# Nanobody substitutions against a LuxR family regulator

The target is a LuxR family transcriptional regulator from Bacillota, possibly just one domain of it.

Target sequence: MNQERKKQLLEEYKTMPTYYGIIQIKNEKNGKIFIEAVPNIKNRWHFYKLNLDNNFYRNSLLQADWFTYKEESFSYEVLWKKKTDDVDNMKEELKKRKKEWLLKLEPYGEKGYNKPMRE

Starting nanobody: QVQLQESGGGLVQPGGSLRLSCAASGDISSIDIVGWYRQAPGHQRELVAVKRSDGSSAYTESVKGRFTISRDNARKMVYLQMNSLKPEDTAVYYCNANVRVRRGGISLTEEYWGQGTQVTVSS

Folding the sequences together gives this model.
């Protein structure tokens, strides 16, 4: 690979679009879901698996079931995504989108692992 | 794939009622969630109500007790009954559907929108 091609590939990676969105983790054994709004969906499943394996979310219902049912019982899905380049305030956008999807799915109690958002 | 068409908007006095309709056509058997959003002038579009495939409904707090979403599967219609309307309910109302699809072994959620219908609550 010559230097021109290497430089071209680096520029392509630097300009690749990033996406924010809503992710879902589902326990396929009991049907419970967990949703979260994330500023970058790339490698998000790997991030969650690593943290769950290391008990990073102790005191959460998801963490408890992760250890009980094991990783192979869970699936991952991106429910919604959008390019980040149009967003002025990502923190507020993520809060808005999470509120929307919590209303859509109500992943509480027997349906899921989320806690209701405080108004 | 899925097409949505709203109707029933209009001008109404405060305290009045309107019933919005949304006709769904195309590959509608895969619709998981239907709902209504609204966008008022100068505001971001917000979710108002949803009807899920298990028959359950949910509402944003500002419309609870005043709005009712319903679905007629035989006629492929979704309705939003809006009672006790207030000036702050003035908005373009959009029908929305979420469809769970499987593409290349990956589950995805696809989203479809109607064109919107204007509701104006003014004295």
């Amino acid at each position: 690979m010559n230097q021109e091609r290497k430089k071209q590939l680096l520029e392509e990676y630097k300009t690749m679009p990033t996406y924010y969105g809503i992710i879902q983790i589902k326990n396929e054994k009991n049907g419970k879901i967990f949703i979260e709004a994330v500023p970058n969906i790339k490698n998000r499943w790997h991030f969650y698996k690593l943290n769950l394996d290391n008990n990073f979310y102790r005191n959460s219902l998801l963490q408890a079931d992760w250890f009980t049912y094991k990783e192979e019982s869970f699936s991952y899905e991106v429910l919604w995504k959008k390019k980040t380049d149009d967003v002025d305030n990502m923190k507020e956008e993520l809060k808005k989108r999470k509120k929307e999807w919590l209303l859509k799915l109500e992943p509480y109690g027997e349906k899921g692992y989320n806690k209701p958002m405080r108004e | 794939q899925v097409q949505l068409q709203e109707s029933g908007g209009g001008l109404v006095q405060p305290g009045g009622s309107l019933r919005l309709s949304c006709a769904a056509s195309g590959d509608i058997s895969s619709i998981d969630i239907v709902g209504w959003y609204r966008q008022a002038p100068g505001h971001q579009r917000e979710l108002v109500a949803v009807k899920r495939s298990d028959g359950s409904s949910a509402y944003t707090e500002s419309v609870k007790g005043r709005f009712t979403i319903s679905r007629d599967n035989a006629r492929k219609m979704v309705y939003l009954q809006m009672n006790s309307l207030k000036p702050e309910d003035t908005a373009v109302y959009y029908c929305n559907a979420n469809v769970r699809v499987r593409r290349g072994g990956i589950s995805l959620t696809e989203e479809y929108w109607g064109q919107g219908t204007q509701v104006t609550v003014s004295s």

The target's site spans a strand (Glu77 to Trp80), a helical surface (Lys96, Glu100, Trp101, Leu103, Lys104, Leu105) and loop residues Glu106 and Lys111. Both chains are numbered sequentially, without an antibody numbering scheme.

All structures and binding effects described here come from computation, not experiment. Each candidate is built on and compared with the template, the best design so far. Substitutions always refer to the binder.

## Candidate 1: V50I + T109S

Binder Val50 in CDR2 rests against target Lys104, while Thr109 in CDR3 hydrogen-bonds to target Glu77 and contacts Leu79. The pair is predicted to be very harmful. No reliable pose emerges, so it is unclear whether the methyl group added at 50 or the one removed at 109 is responsible.

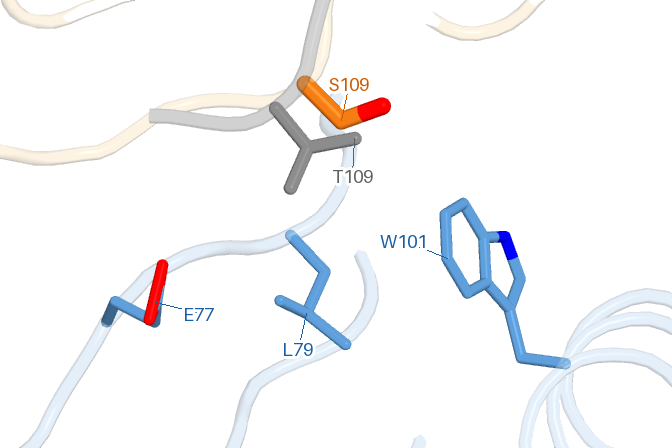
T109S beside target Glu77, Leu79 and Trp101, with the old side chain gray, the new one orange and target residues blue. In every panel, a dashed line is a polar contact in that particular model; the text goes by what most predictions agree on, which may be fewer bonds.

## Candidate 2: I33D + R100H

Ile33 in CDR1 grazes target Lys104 and Leu105, and Arg100 in CDR3 forms a salt bridge with target Glu77. By the model, this candidate is far less likely to bind, and its placement is uncertain. Aspartate may suit the leucine poorly, and the shorter, mostly neutral histidine is unlikely to keep the bridge.

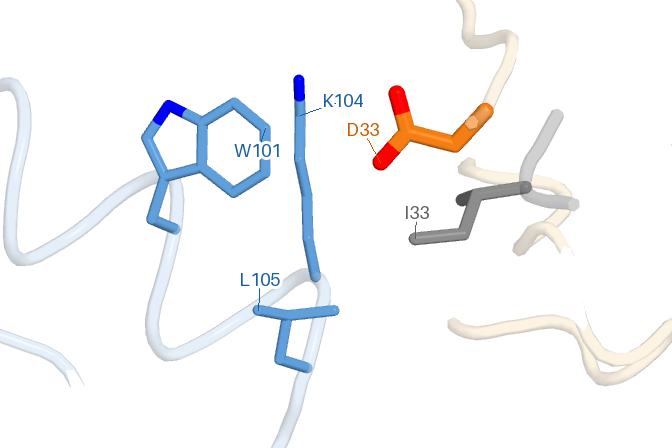
I33D with target Trp101, Lys104 and Leu105.

## Candidate 3: R52Y + A58G

In CDR2, Arg52 hydrogen-bonds to the target backbone at Leu103 and Lys104 and pairs with Glu106, though it sits near the like-charged Lys111. Ala58 contacts target Leu103. These changes are expected to reduce affinity sharply. The model finds no convincing pose, plausibly because tyrosine lacks arginine's charge and multiple donors, while glycine removes a nonpolar contact.

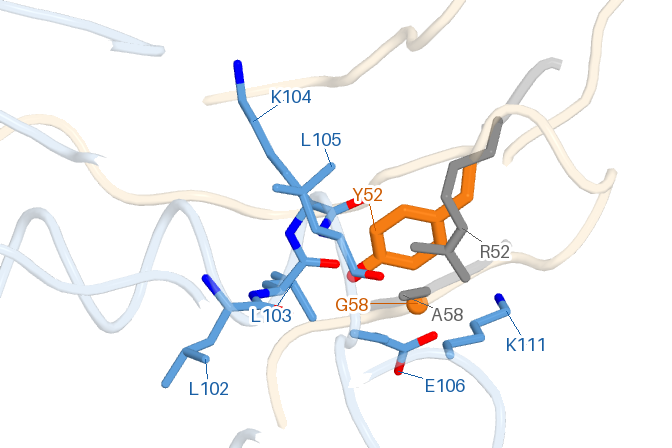
R52Y + A58G overlaid on the template's pose, near target Leu103, Lys104, Glu106 and Lys111.

## Candidate 4: N96T

Asn96 in CDR3 hydrogen-bonds to target Lys104. Replacing it is predicted to be neutral, and the template stays. Threonine finds no lasting partner, and binder Tyr37 and Thr109 lose hydrogen bonds too. New contacts from Ile33 to target Lys104, Ile106 to Val78 and Ser107 to Glu77 may compensate.

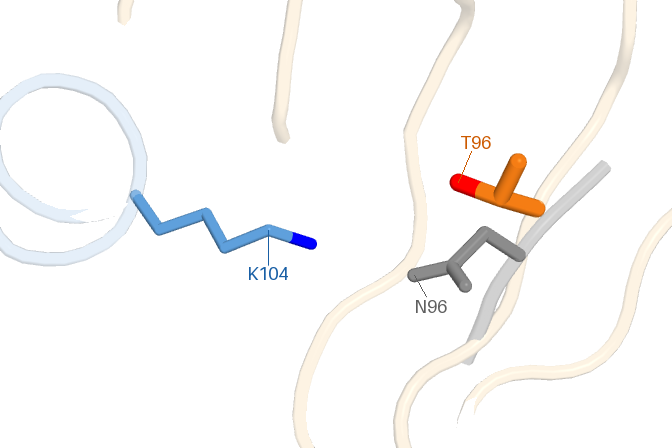
N96T beside target Lys104.

## Candidate 5: S56R + R100N

Ser56 in CDR2 lies at the edge of target Lys111, and Arg100 pairs with target Glu77. The prediction is strongly deleterious, with no trustworthy pose. Placing a positive charge near a lysine and removing one from beside a glutamate could each contribute.

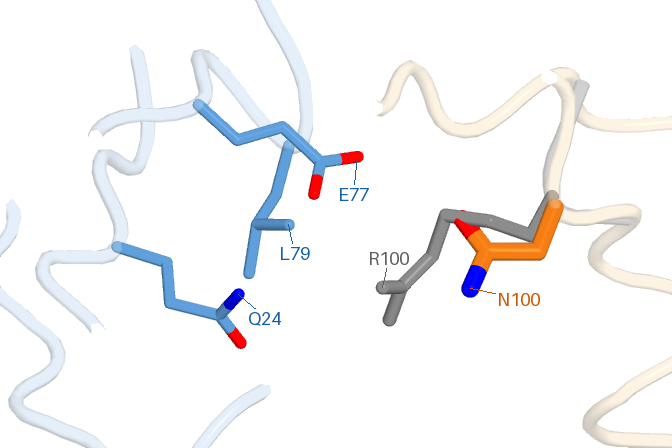
R100N with target Gln24, Glu77 and Leu79.

## Candidate 6: Y59K + L108Y

Tyr59 in CDR2 only brushes target Leu103, as Leu108 in CDR3 does target Glu77. Together the substitutions are predicted to be helpful, and this becomes the template. Lys59 stays marginal, and Tyr108 lightly touches Glu77 and Val78. Such faint contacts do not explain the gain.

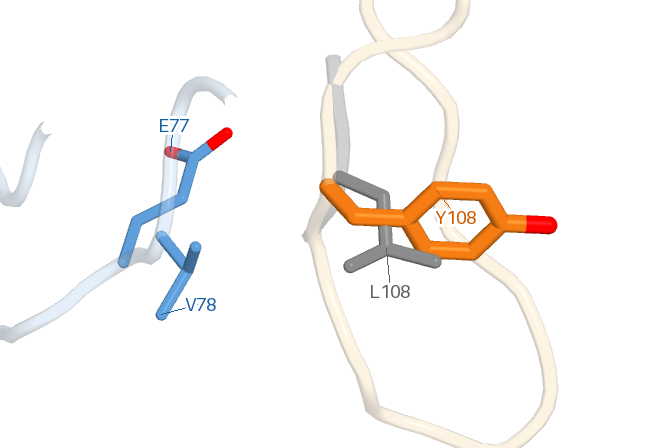
L108Y next to target Glu77 and Val78.

## Candidate 7: R52Y + T109R

Arg52 holds the target backbone and Glu106, while Thr109 contacts target Glu77 and Leu79. Binding becomes much less likely, by the model, and no dependable pose is found. Tyr52 is shared with candidate 3, which casts suspicion on it, although Arg109 may also be at fault.

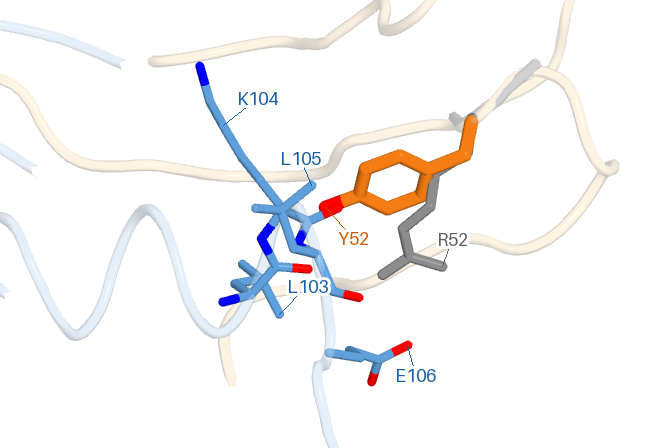
R52Y laid onto the template's pose, with target Leu103, Lys104, Leu105 and Glu106.

## Candidate 8: S57D + Y108G

Ser57 in CDR2 skims target Glu106, and Tyr108 skims target Glu77 and Val78. The pair is expected to reduce affinity. Asp57 makes no persistent contact, and Gly108 stays just within reach of Glu77. Binder Arg100 no longer lies against Glu77, though Thr109 gains a hydrogen bond to the Leu79 backbone. Repulsion from Glu106 or a floppier CDR3 could account for the decline.

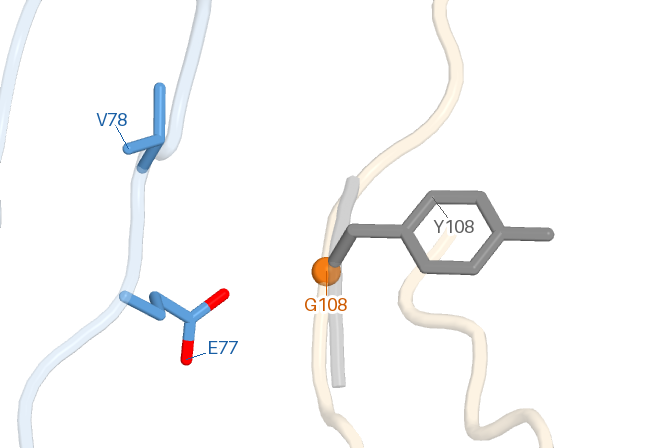
Y108G near target Glu77 and Val78.

## Candidate 9: R52K + N98I

Arg52 engages the target backbone and Glu106, while Asn98 in CDR3 touches target Trp101 and hydrogen-bonds to Lys104. The combination is predicted to be severely deleterious. Lys52 keeps the salt bridge but loses the backbone bonds, and Ile98 keeps Trp101 but cannot hydrogen-bond to Lys104. Preserving charge and nonpolar contact seems insufficient without those polar links.

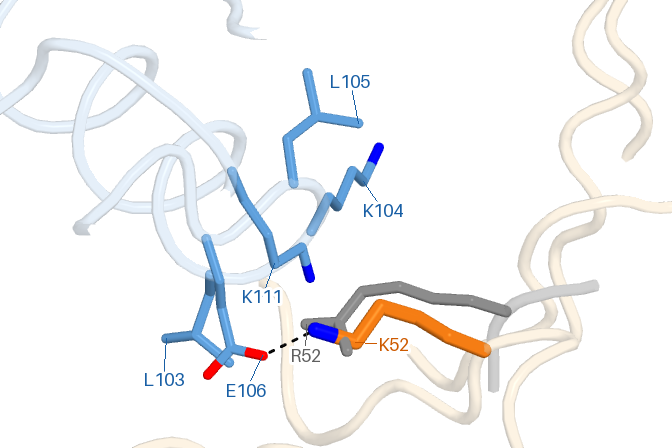
R52K with target Leu103, Lys104, Glu106 and Lys111.

## Candidate 10: S107A + Y108R

In CDR3, Ser107 sits against target Glu77, and Tyr108 is on the fringe of Glu77 and Val78. The changes are predicted to be harmless but bring no gain, so the template is kept. Both new residues only graze Glu77, and Arg108 forms no salt bridge. Neither old side chain appears essential.

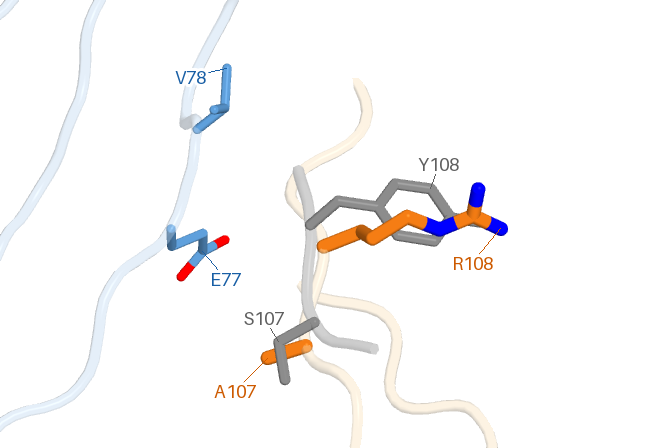
S107A + Y108R beside target Glu77 and Val78.

## Candidate 11: N98Q

Asn98 links target Trp101 and Lys104. Lengthening it by a methylene is expected to reduce affinity greatly. Gln98 leans on Lys104 but loses the hydrogen bond and the Trp101 contact. Framework Tyr37 and Gln44 lose packing as well, and a new salt bridge from binder Glu111 to Lys104 does not make up for it. The amide probably needs asparagine's exact reach.

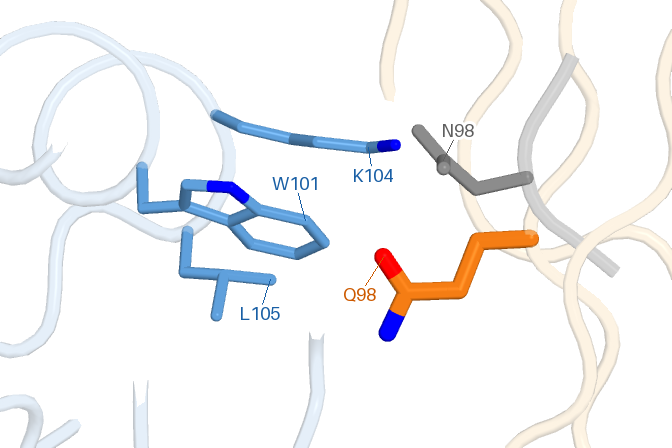
N98Q among target Trp101, Lys104 and Leu105.

## Candidate 12: S107N + T109Y

Ser107 contacts target Glu77, while Thr109 hydrogen-bonds to it and touches Leu79. This candidate is more likely to bind, by the model, and takes over as template. Tyr109 lies against Leu79 and Trp101 and makes a main-chain hydrogen bond with Leu79, whereas Asn107 is peripheral. Binder Tyr37 gains a hydrogen bond to target Glu100, and binder Glu111 pairs with Lys104. The ring may cover the nonpolar patch better, although its contribution is not isolated.

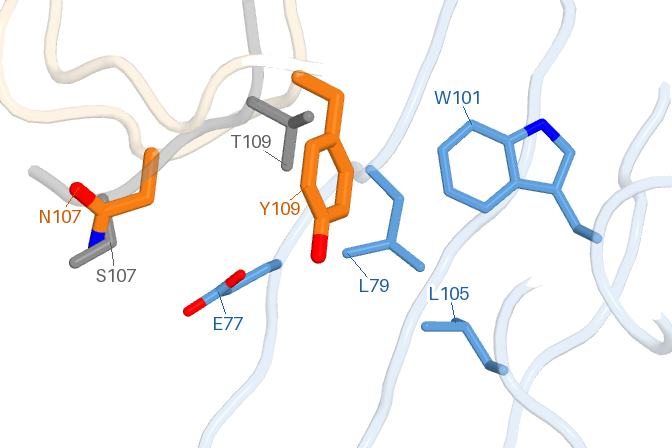
S107N + T109Y with target Glu77, Leu79, Trp101 and Leu105.

## Candidate 13: D32F

Asp32 in CDR1 has no consistent target partner. Phenylalanine here is predicted to be beneficial and is carried forward. It settles against target Trp101, and binder Ile33 gains contact with Leu105. Binder Tyr109 leaves Trp101, and the salt bridges from Arg100 and Glu111 disappear. Trading an idle charge for aromatic contact apparently outweighs these losses.

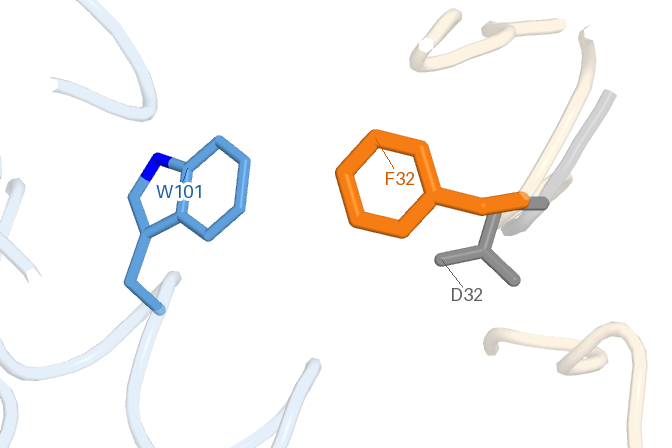
D32F beside target Trp101.

## Candidate 14: A58V + Y109I

Ala58 contacts target Leu103. In the current template, Tyr109 hydrogen-bonds to target Glu77 and rests on it and Leu79. The model predicts the pair to be highly harmful. Val58 meets Glu106 instead, and Ile109 keeps only Leu79. Binder Arg100 regains its salt bridge, but Tyr37, Arg45 and Arg52 lose hydrogen bonds along the helix, suggesting that the branched side chains shift the whole fit.

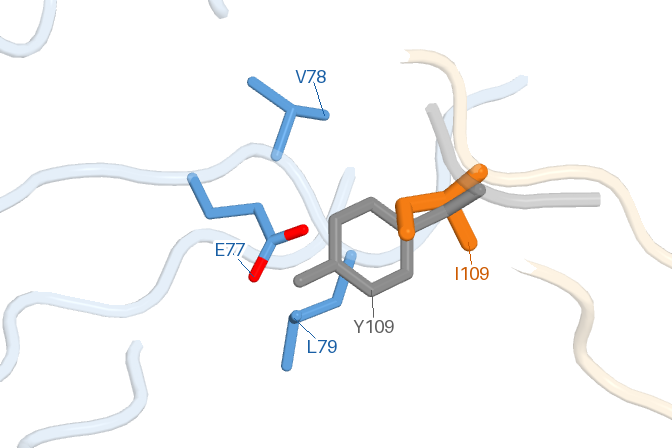
Y109I with target Glu77, Val78 and Leu79.

## Candidate 15: N107R

Asn107 now lies against target Glu77 and hydrogen-bonds to it. Arginine is expected to leave affinity about the same and is not adopted. It replaces the hydrogen bond with a salt bridge, apparently an even exchange at what may be a solvent-exposed edge.

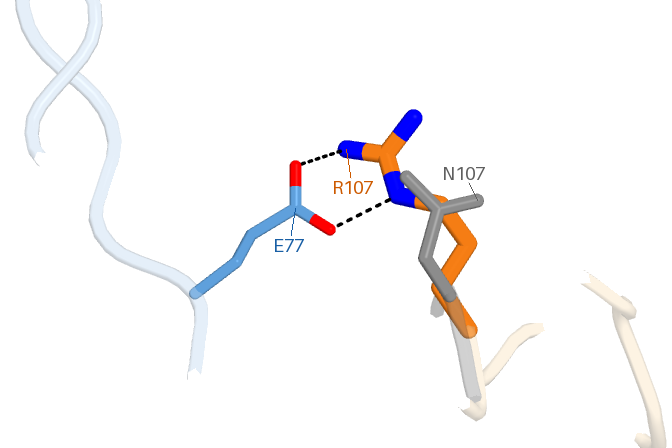
N107R next to target Glu77.

## Candidate 16: I33A + N107Q

Ile33 contacts target Lys104 and Leu105, and Asn107 bonds to target Glu77. The result is predicted to be deleterious. Ala33 loses Leu105, although binder Phe32 picks it up. Gln107 keeps the hydrogen bond without the packing, and Tyr109 loses its bond to Glu77. Since position 107 tolerates other changes, the smaller side chain at 33 is the likelier cause.

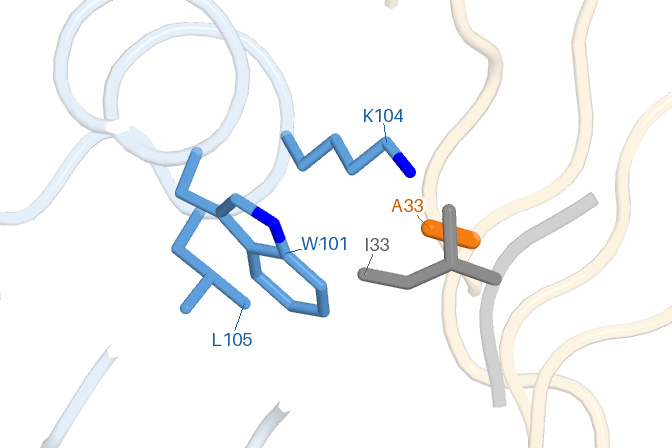
I33A with target Trp101, Lys104 and Leu105.

## Candidate 17: R52N + Y109F

Arg52 binds the target backbone and Glu106, and Tyr109 contacts target Glu77 and Leu79. By the model, the candidate is less likely to bind. Asn52 scarcely reaches Lys104, while Phe109 keeps the packing but not the hydrogen bond to Glu77. Lost polar links at either position could be responsible.

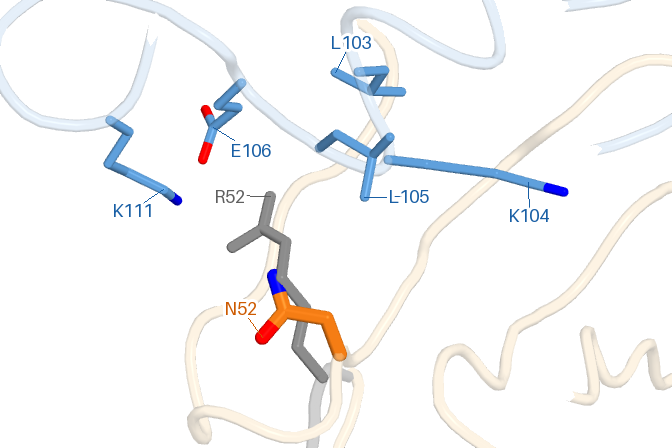
R52N near target Leu103, Lys104, Glu106 and Lys111.

## Candidate 18: F32M + V50W

Phe32 rests on target Trp101, and Val50 on target Lys104. A large reduction in affinity is expected. Met32 makes no stable contact. Trp50 touches Leu103 and Lys104 and hydrogen-bonds to their backbone, but binder Leu47 loses Leu103 and Arg52 loses its packing against Glu106. The bulky indole may crowd its neighbors, adding to the loss at Trp101.

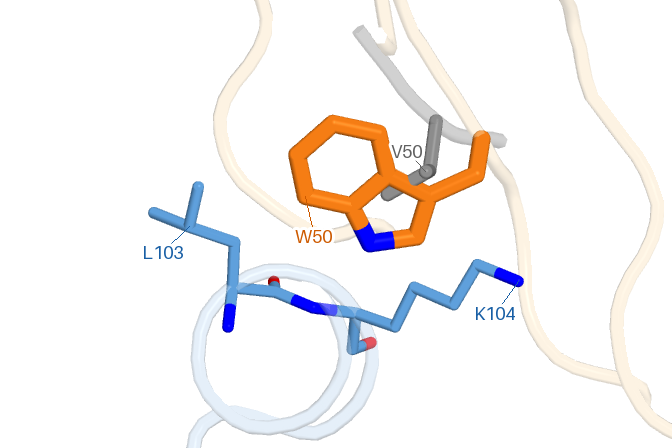
V50W against target Leu103 and Lys104.

## The resulting design

The best design is candidate 13, carrying D32F + Y59K + S107N + L108Y + T109Y. By the model, it is far more likely to bind than the starting nanobody, and its interface is predicted with confidence.

Final sequence: QVQLQESGGGLVQPGGSLRLSCAASGDISSIFIVGWYRQAPGHQRELVAVKRSDGSSAKTESVKGRFTISRDNARKMVYLQMNSLKPEDTAVYYCNANVRVRRGGINYYEEYWGQGTQVTVSS

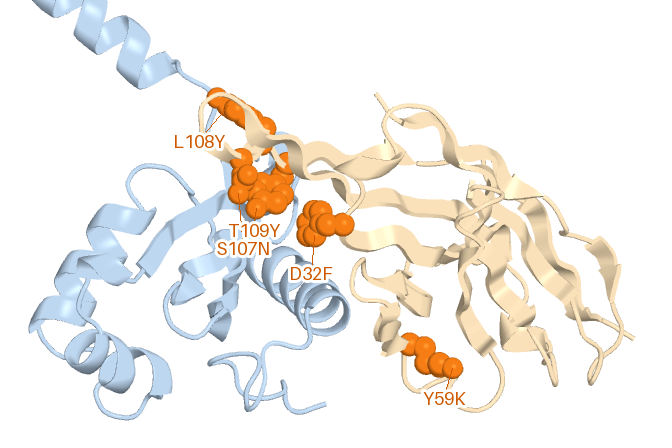
The whole final complex, with the target pale blue, the binder pale orange and the side chains that differ from the start as orange spheres.

## What this target wants from a binder

The predictions favor surrounding target Lys104 with hydrogen bonds from binder Tyr37, Asn96 and Asn98, and with nonpolar contact from Ile33, Leu47 and Val50. Asn98 is the clearest requirement, since even glutamine is predicted to be very harmful, whereas position 96 accepts threonine. The framework also holds the helix, with Tyr37 and Leu47 at target Glu100 and Gln44 and Arg45 at Lys96.

Arginine is favored at binder position 52, where it reaches both the target backbone and Glu106. Every replacement fares worse in the model, though each comes with another substitution. Nearby, the preferred designs keep the compact Val50 and Ala58.

Target Trp101 favors an aromatic partner, and Phe32 is the only gain traced to a single substitution. Along the target strand, the predictions favor tyrosine at binder position 109, offering a ring to Leu79 and a hydrogen bond to Glu77. Positions 107 and 108 are more permissive, and arginine brings no clear benefit at either.

On the evidence of paired changes, the predictions argue against shrinking or charging Ile33, enlarging positions 50 and 58, and replacing Arg100, even though its salt bridge is absent from the final pose. Overall, they favor well-placed hydrogen bonds and aromatic contact over additional salt bridges.